# Shaping a minibinder against an E3 ubiquitin ligase

The starting design was an 87-residue, three-helix minibinder, set against an E3 ubiquitin protein ligase sequence from Pancrustacea.

Starting binder: EEERRRREEALEELERRFEEAFADARERAERYPGLGGFELRDFAILRLSRMGDEAEEFFAETPPSEEAREAMAEKALRFIRRFQRRR

Target: MEEYQSQIGEAQTLLGEKTAALERENFRLRRVQEEVAALRRRLERAQRMELAGTADEVLQEEVREYKEQLTCPSCKVKKKDAVLTKCFHVFCFDCLRTRYETRQRKCPKCNAAFGANDYHRLYLS

The predicted pose of the binder on its target:
């Protein structure tokens, strides 16, 4: 009887350790996937710039890049209009508010924790 | 004491980079007035986005203390307010 209870306790401890390890690896995987996506975009840009034959085509590529960089990297739909003052990463306000309200209070880009006073809307007129 | 001096130098360098970024944003807005409808605020947001990545890289070798991080946040908000002044 006591032997089985001890084995269950040891198994529960091991399960907890493996679960935590899996979560750490999932975070690392997500970061690597984001880096790969960023590198693919850099490659595509370099290829388009190599194919550009006129100054007008180079300018059009810059416009495309600027429009992409102005888009919230979390939702990829709304424009950036809020900043996390702990890490200075920028997103749309709705994404940051929703993450705060749902207790997912970590920066979507660098995972830095943020509180109620750490995200601010940018009223750039 | 040497770490405190390094932190002060890092904060001063970051402030210089913010001033440089906002000056660059103004210059680009003047140079590209009809480019896709971009305004000064758009270029300010582009530069602020880059500053987040640069700040993380800049402090990777000498991580900031919590006090230094708070000072950086205050400086960043001050610069952002410069673009929010009357319009």
């Amino acid at each position: 009887m006591e032997e089985y209870q001890s084995q269950i306790g040891e198994a529960q401890t091991l399960l907890g350790e493996k679960t935590a390890a899996l979560e750490r690896e999932n975070f690392r995987l997500r970061r690597v996937q984001e880096e790969v996506a960023a590198l693919r975009r850099r490659l595509e840009r370099a290829q388009r710039m190599e194919l550009a034959g006129t100054a007008d085509e180079v300018l059009q590529e810059e416009v495309r890049e600027y429009k992409e960089q102005l888009t919230c990297p979390s939702c990829k739909v709304k424009k950036k209009d809020a900043v996390l003052t702990k890490c200075f990463h920028v997103f749309c306000f709705d994404c940051l508010r929703t993450r705060y309200e749902t207790r997912q209070r970590k920066c979507p880009k660098c995972n830095a924790a943020f509180g109620a006073n750490d995200y601010h809307r940018l009223y750039l007129s | 004491e040497e770490e405190r001096r390094r932190r002060e130098e890092a904060l001063e360098e970051l402030e210089r980079r913010f001033e440089e970024a906002f000056a660059d944003a103004r210059e680009r807005a003047e140079r590209y007035p009809g480019l896709g409808g971009f305004e000064l605020r758009d270029f300010a947001i582009l530069r602020l986005s880059r500053m987040g990545d640069e700040a993380e890289e800049f402090f990777a070798e000498t991580p900031p203390s919590e006090e230094a991080r708070e000072a950086m946040a205050e400086k960043a908000l001050r610069f952002i307010r410069r673009f929010q002044r009357r319009r």

The binder's first loop and second helix lay along a target helix, covering Leu59, Val63, Tyr66 and Leu70. Its second helix also reached the target's Lys80, Val90 and Lys109, while its third ran past the target's Thr85, Phe88, Leu122 and Leu124. Every structure and binding outcome described here was computed, and none was measured. Each step altered the current lead, the best binder up to that point.

## Step 1: Gly52Trp and Ala76Met

With Gly52Trp and Ala76Met, predicted affinity fell below that of the starting design. Binder Gly52 had grazed the target's Cys87, Phe88 and His89, and binder Ala76 had rested on Phe88. The variant had no reliable pose, but the larger side chains may have crowded this close approach.

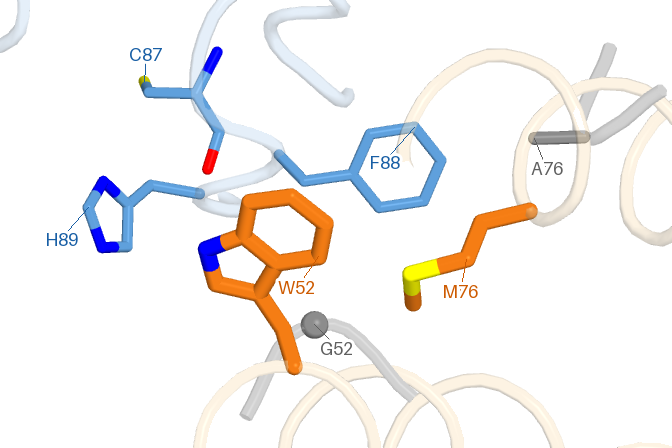
Gly52Trp and Ala76Met near target Cys87, Phe88 and His89, with old side chains gray, new ones orange and target residues blue. In every panel, a dashed line is a polar contact in that particular model; the text goes by what most predictions agree on, which may be fewer bonds.

## Step 2: Glu56Val, Ile80Ser and Phe83Met

The binder with Glu56Val, Ile80Ser and Phe83Met was predicted to underperform the current lead and could not be placed confidently. Glu56 had only brushed the target's His89 and Cys110, whereas binder Ile80 and Phe83 had covered target Leu122 and Leu124, respectively. Small, polar serine was probably a poor partner for leucine.

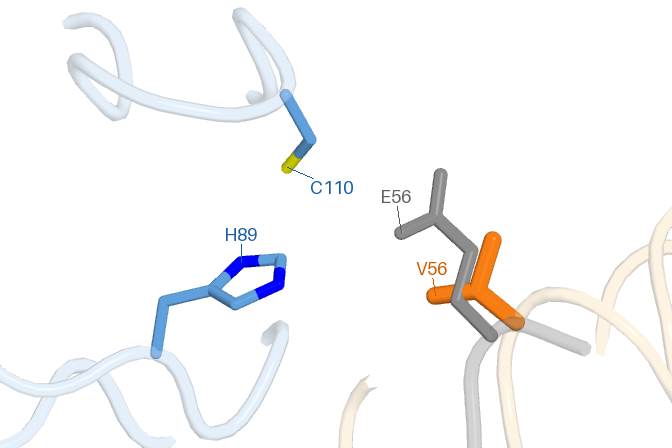
Glu56Val near target His89 and Cys110, with the variant laid onto the earlier pose.

## Step 3: Leu46Ile, Glu70Gln and Arg87Lys

The computed effect of Leu46Ile, Glu70Gln and Arg87Lys was roughly neutral, so the starting design stayed. Binder Ile46 met target Tyr66, Gln69 and Leu70, as its isomer leucine had. Binder position 70 lost a faint contact with target Lys86, and position 87 left target Ser125, suggesting that neither contact mattered much.

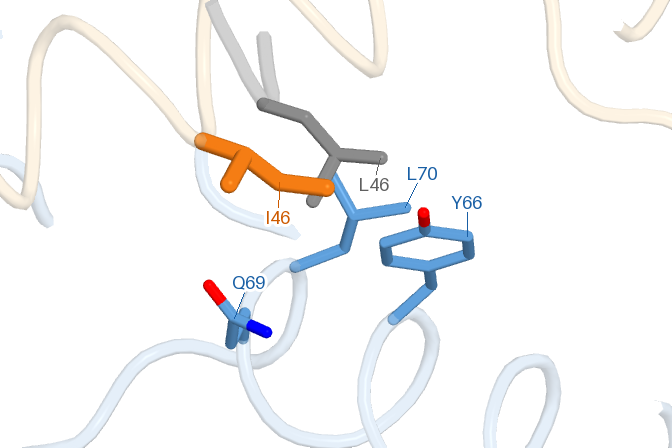
Leu46Ile beside target Tyr66, Gln69 and Leu70.

## Step 4: Phe59Gln and Leu77Phe

Introducing Phe59Gln and Leu77Phe decreased predicted affinity and left the pose uncertain. Binder Leu77 had nestled against target Thr85 and His120, where a rigid ring might fit less well. Binder Phe59 had no consistent target contact, although replacing it could have disturbed the binder's own fold.

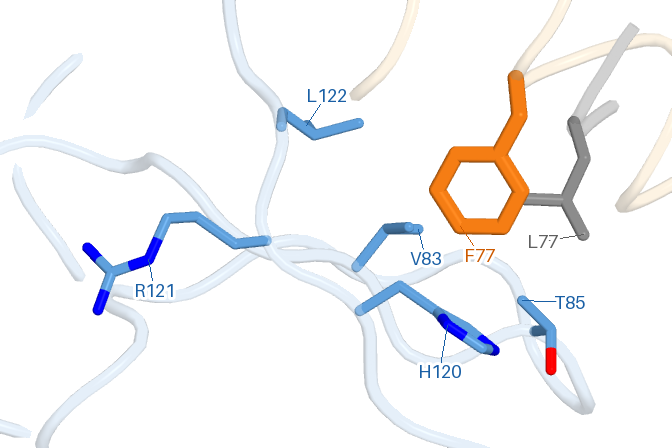
Leu77Phe near target Val83, Thr85, His120, Arg121 and Leu122.

## Step 5: Leu46Glu, Glu56Arg and Phe83Tyr

In this binder, Leu46Glu, Glu56Arg and Phe83Tyr sharply reduced modelled binding, and no dependable pose emerged. Glutamate put a charge where leucine had covered target Tyr66 and Leu70, a plausible penalty because burying a charge strips away its water. The charge reversal near target His89 and the added hydroxyl near target Leu124 may also have contributed.

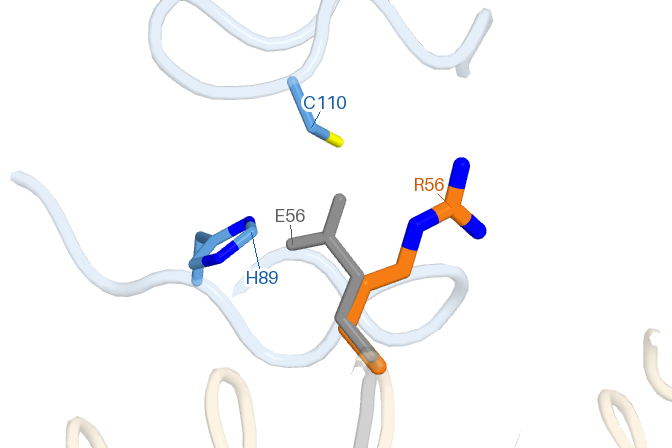
Glu56Arg near target His89 and Cys110, with the variant superimposed on the earlier pose.

## Step 6: Leu35Met, Arg69Glu and Leu77Asp

Leu35Met, Arg69Glu and Leu77Asp together lowered expected affinity, with no trustworthy pose. Binder Leu35 had lain on target Leu59 and Val63, and methionine at least remained nonpolar. Glutamate, however, could not donate the hydrogen bond that binder Arg69 had made to the target's Lys86 backbone, and aspartate replaced the hydrophobic contact at target Thr85 and His120 with a charge.

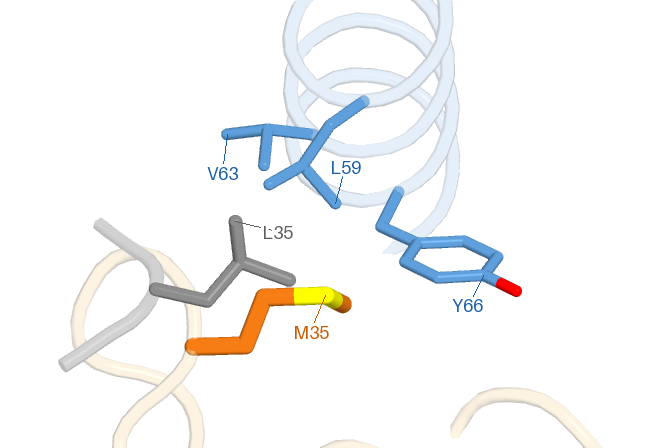
Leu35Met near target Leu59, Val63 and Tyr66.

## Step 7: Ile45His, Leu46Ala and Glu56Val

When the binder carried Ile45His, Leu46Ala and Glu56Val, its predicted affinity fell steeply and its placement was unresolved. Binder Ile45 had touched target Leu70, Lys80 and Leu124, with Leu46 also covering Leu70. Making one more polar and shrinking the other probably eroded this shared patch, though the peripheral Glu56Val could not be excluded.

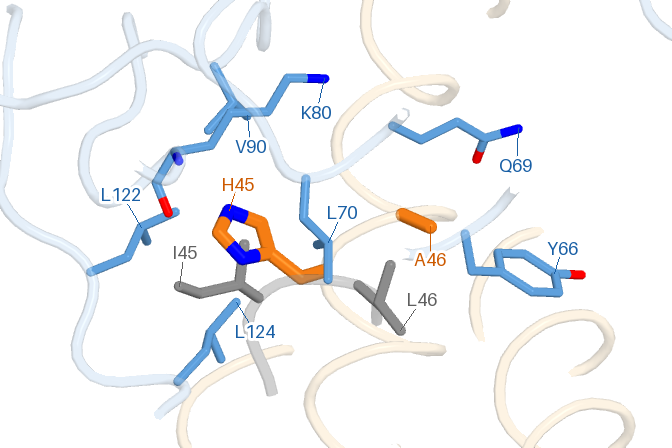
Ile45His and Leu46Ala among target Tyr66, Gln69, Leu70, Lys80, Val90, Leu122 and Leu124.

## Step 8: Leu46Ile, Ser49Asp and Gln84Arg

The binder with Leu46Ile, Ser49Asp and Gln84Arg was predicted to outbind the starting design and became the current lead. Binder Ser49 had hydrogen-bonded to target Lys80. Aspartate formed salt bridges with Lys80 and Lys109, touched target His89 and Val90, and hydrogen-bonded to the Val90 backbone. Binder Asp53 also gained a backbone hydrogen bond with His89.

Ile46 preserved the earlier contacts, and Arg84 merely skimmed target Tyr123 and Leu124, where glutamine had packed. An acid between lysines was thus the likeliest source of the gain, although it was not tested alone.

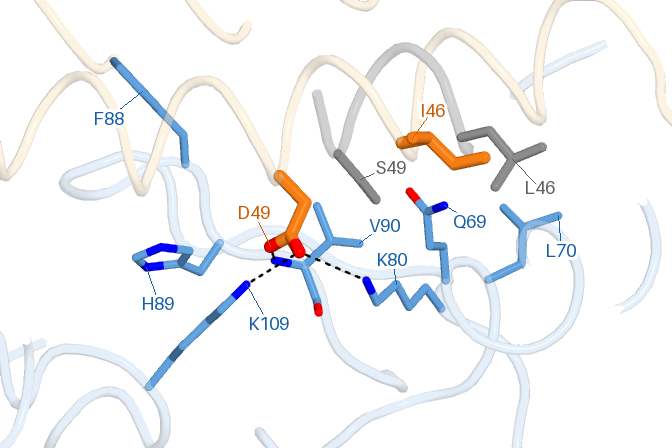
Ser49Asp and Leu46Ile with target Gln69, Leu70, Lys80, Phe88, His89, Val90 and Lys109.

## Step 9: Arg28Ser, Ala55Leu and Arg85Ser

The predicted effect of Arg28Ser, Ala55Leu and Arg85Ser was positive, and all were carried forward. Binder Leu55 offered target Phe88 more nonpolar surface than alanine had, which may have helped. Nearby packing shifted, with binder Leu48 reaching target Leu122 and binder Phe18 leaving Phe88. Ser28 gave up a hydrogen bond to target Tyr66, and binder position 85 remained off the interface.

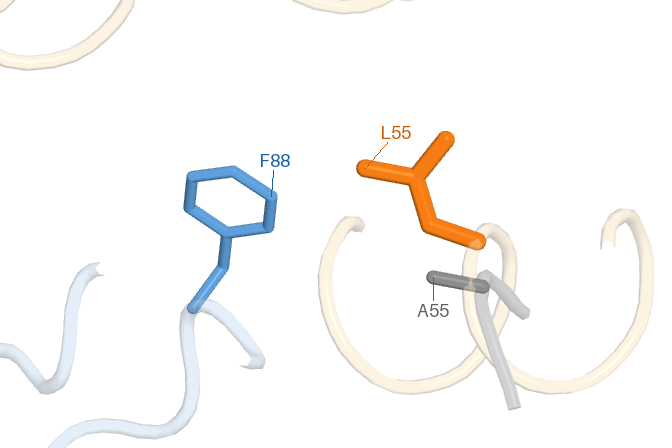
Ala55Leu against target Phe88.

## Step 10: Ile46Leu, Asp49Glu and Arg84Asn

Introducing Ile46Leu, Asp49Glu and Arg84Asn decreased computed affinity relative to the current lead. Binder Glu49 kept the links to target Lys80 and Val90 but lost Lys109, while binder Asp53 lost both Lys109 and His89. The extra methylene apparently upset this polar network. Leu46 made the same contacts as isoleucine, and new hydrogen bonds from Asn84 to the target backbone at Arg121 and Tyr123 did not compensate.

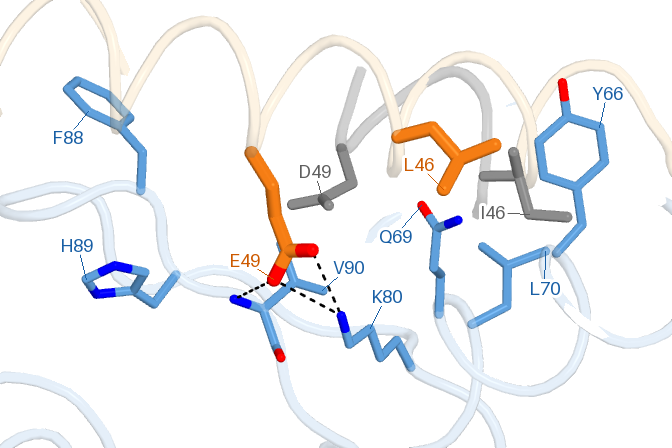
Asp49Glu and Ile46Leu with target Tyr66, Gln69, Leu70, Lys80, Phe88, His89 and Val90.

## Step 11: Ile45Leu, Leu48Tyr and Ile80Ala

Here, Ile45Leu, Leu48Tyr and Ile80Ala greatly reduced predicted binding. Binder position 45 moved from target Leu70 and Lys80 to Val90 and Leu124. Tyr48 touched target Val83 and Val90 but left Leu122, which the short Ala80 hardly reached. Binder Phe83 also lost target Leu124, so poorer coverage of these leucines was a reasonable explanation.

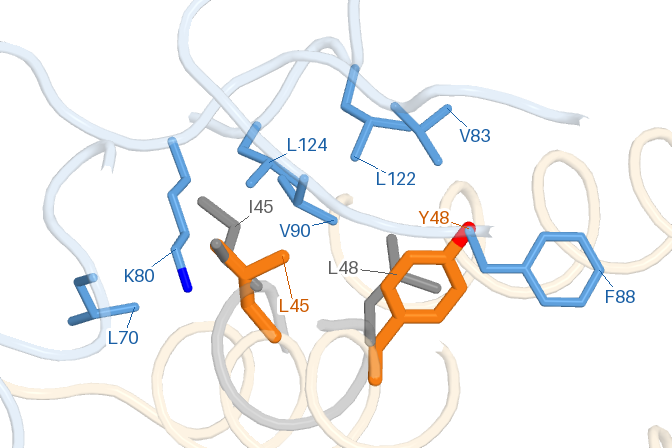
Ile45Leu and Leu48Tyr among target Leu70, Lys80, Val83, Phe88, Val90, Leu122 and Leu124.

## Step 12: Met51Ile and Ala73Arg

Adding Met51Ile and Ala73Arg lowered modelled affinity. Binder Met51 had reached target Phe88, but the shorter, branched isoleucine did not. Arg73 stayed on target Thr85 and added a hydrogen bond to the target's Asn117 backbone. Binder Leu48 shifted from Leu122 to Phe88 and binder Phe83 left Leu124, so the repacking seemingly cost more than the new bond supplied.

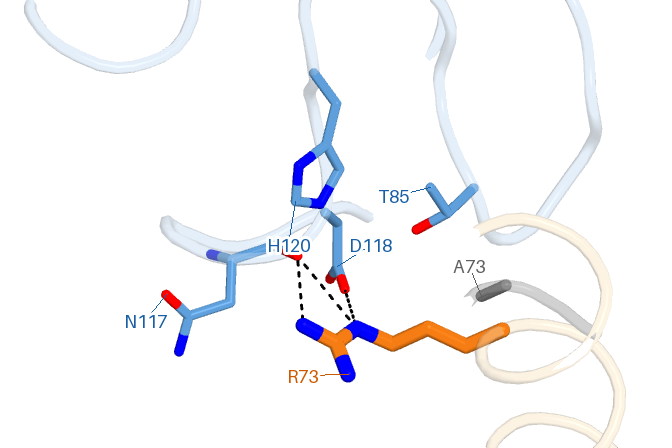
Ala73Arg near target Thr85, Asn117, Asp118 and His120.

## Step 13: Tyr32Leu, Asp42Ser and Ala76Ile

With Tyr32Leu, Asp42Ser and Ala76Ile, expected affinity dropped far below the current lead's. Binder Leu32 retained target Tyr66 but lost Leu59 and the hydrogen bond that tyrosine's hydroxyl could make to target Glu62. Ser42 stayed on target Leu70 but forfeited a salt bridge to Lys79. Ile76 still met target Phe88, yet its bulk may have displaced the third helix, which lost packing at target Thr85 and Leu124.

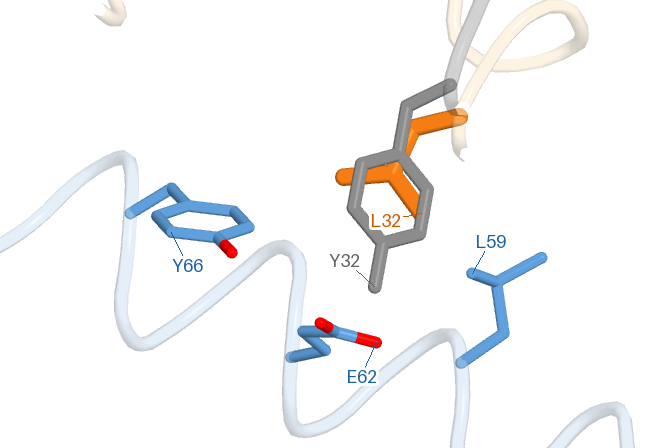
Tyr32Leu near target Leu59, Glu62 and Tyr66.

## Step 14: Phe38Tyr, Asp49Leu and Asp53Tyr

The binder with Phe38Tyr, Asp49Leu and Asp53Tyr was predicted to trail the current lead badly and had no credible pose. Removing both aspartates took away the charged partners of target Lys80 and Lys109, a likely cause. Tyr38 also brought a hydroxyl to where phenylalanine had lain across target Val63, Tyr66, Lys67 and Leu70.

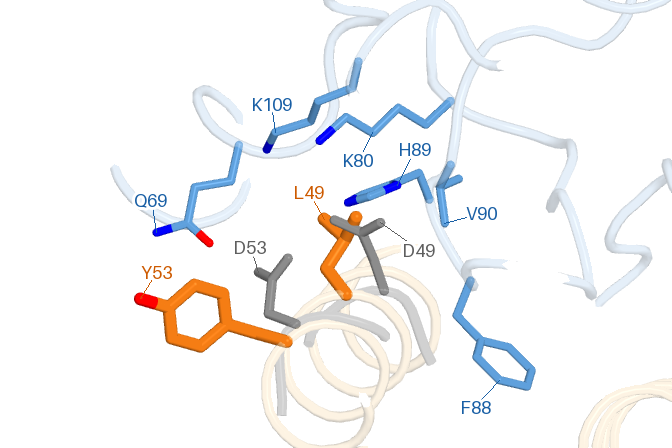
Asp49Leu and Asp53Tyr with target Gln69, Lys80, Phe88, His89, Val90 and Lys109.

## Step 15: Arg41Gly and Ile80Leu

The computed effect of Arg41Gly and Ile80Leu was positive, making this variant the current lead. Binder Arg41 had packed on target Leu124 but sat near the like-charged Lys79. Glycine gave up most of that packing while presumably relieving the repulsion, and binder Asp42 gained a hydrogen bond to target Ser125. Leu80 kept target Leu122 covered with an equally large side chain. Either substitution could have contributed.

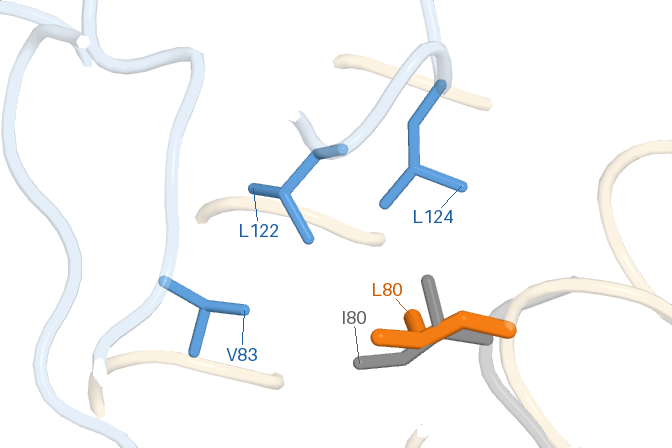
Ile80Leu near target Val83, Leu122 and Leu124.

## Step 16: Asp42Ala, Arg69Gln and Leu77Phe

Introducing Asp42Ala, Arg69Gln and Leu77Phe markedly decreased predicted affinity. Binder Ala42 still touched target Leu70 but lost the bonds to Lys79 and Ser125. Gln69 lay against target Lys86 without the backbone hydrogen bond, and binder Glu66 lost its salt bridge to that lysine. Phe77 retained target Thr85 and His120, so the missing polar links offered the clearer explanation.

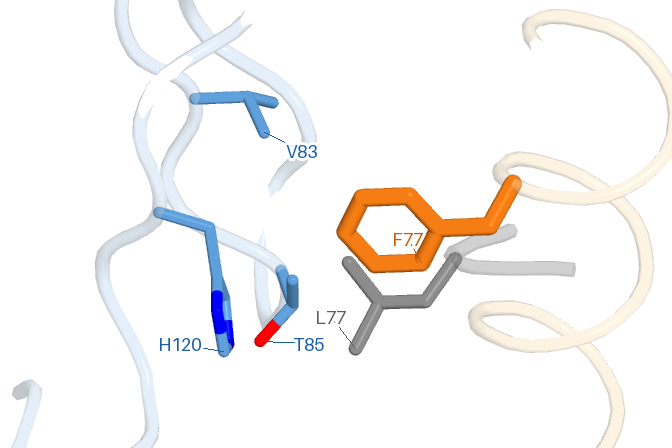
Leu77Phe near target Val83, Thr85 and His120.

## The resulting design

The best design came from step 15 and carried Arg28Ser, Arg41Gly, Leu46Ile, Ser49Asp, Ala55Leu, Ile80Leu, Gln84Arg and Arg85Ser. It was predicted to bind far better than the start, with a confidently modelled interface.

Final binder: EEERRRREEALEELERRFEEAFADARESAERYPGLGGFELGDFAIIRLDRMGDELEEFFAETPPSEEAREAMAEKALRFLRRFRSRR

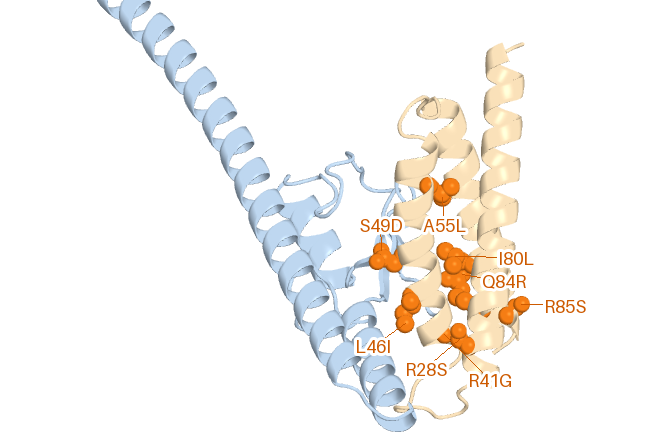
The final complex, with the target pale blue, the binder pale orange and side chains that differ from the start as orange spheres.

## What the target wants from a binder

The predictions favored hydrophobic cover for the target helix, supplied by binder Tyr32, Leu35, Phe38, Ile45 and either isoleucine or leucine at 46. They favored Met51, Leu55 and a small Ala76 around target Phe88, Leu77 at target Thr85 and His120, and Leu48, Leu80 and Phe83 over target Leu122 and Leu124.

The target's lysines appeared to call for short acids: binder Asp49 between Lys80 and Lys109, Asp53 beside Lys109, and Asp42 at Lys79. Binder Glu66 and Arg69 held target Lys86.

Because substitutions came in groups, the cautions remained inferences. The predictions disfavored removing those aspartates or Arg69, lengthening Asp49, placing a positive charge near target Lys79, shrinking binder positions 46 or 80, putting acids at 46 or 77, and adding bulk at 52 or 76.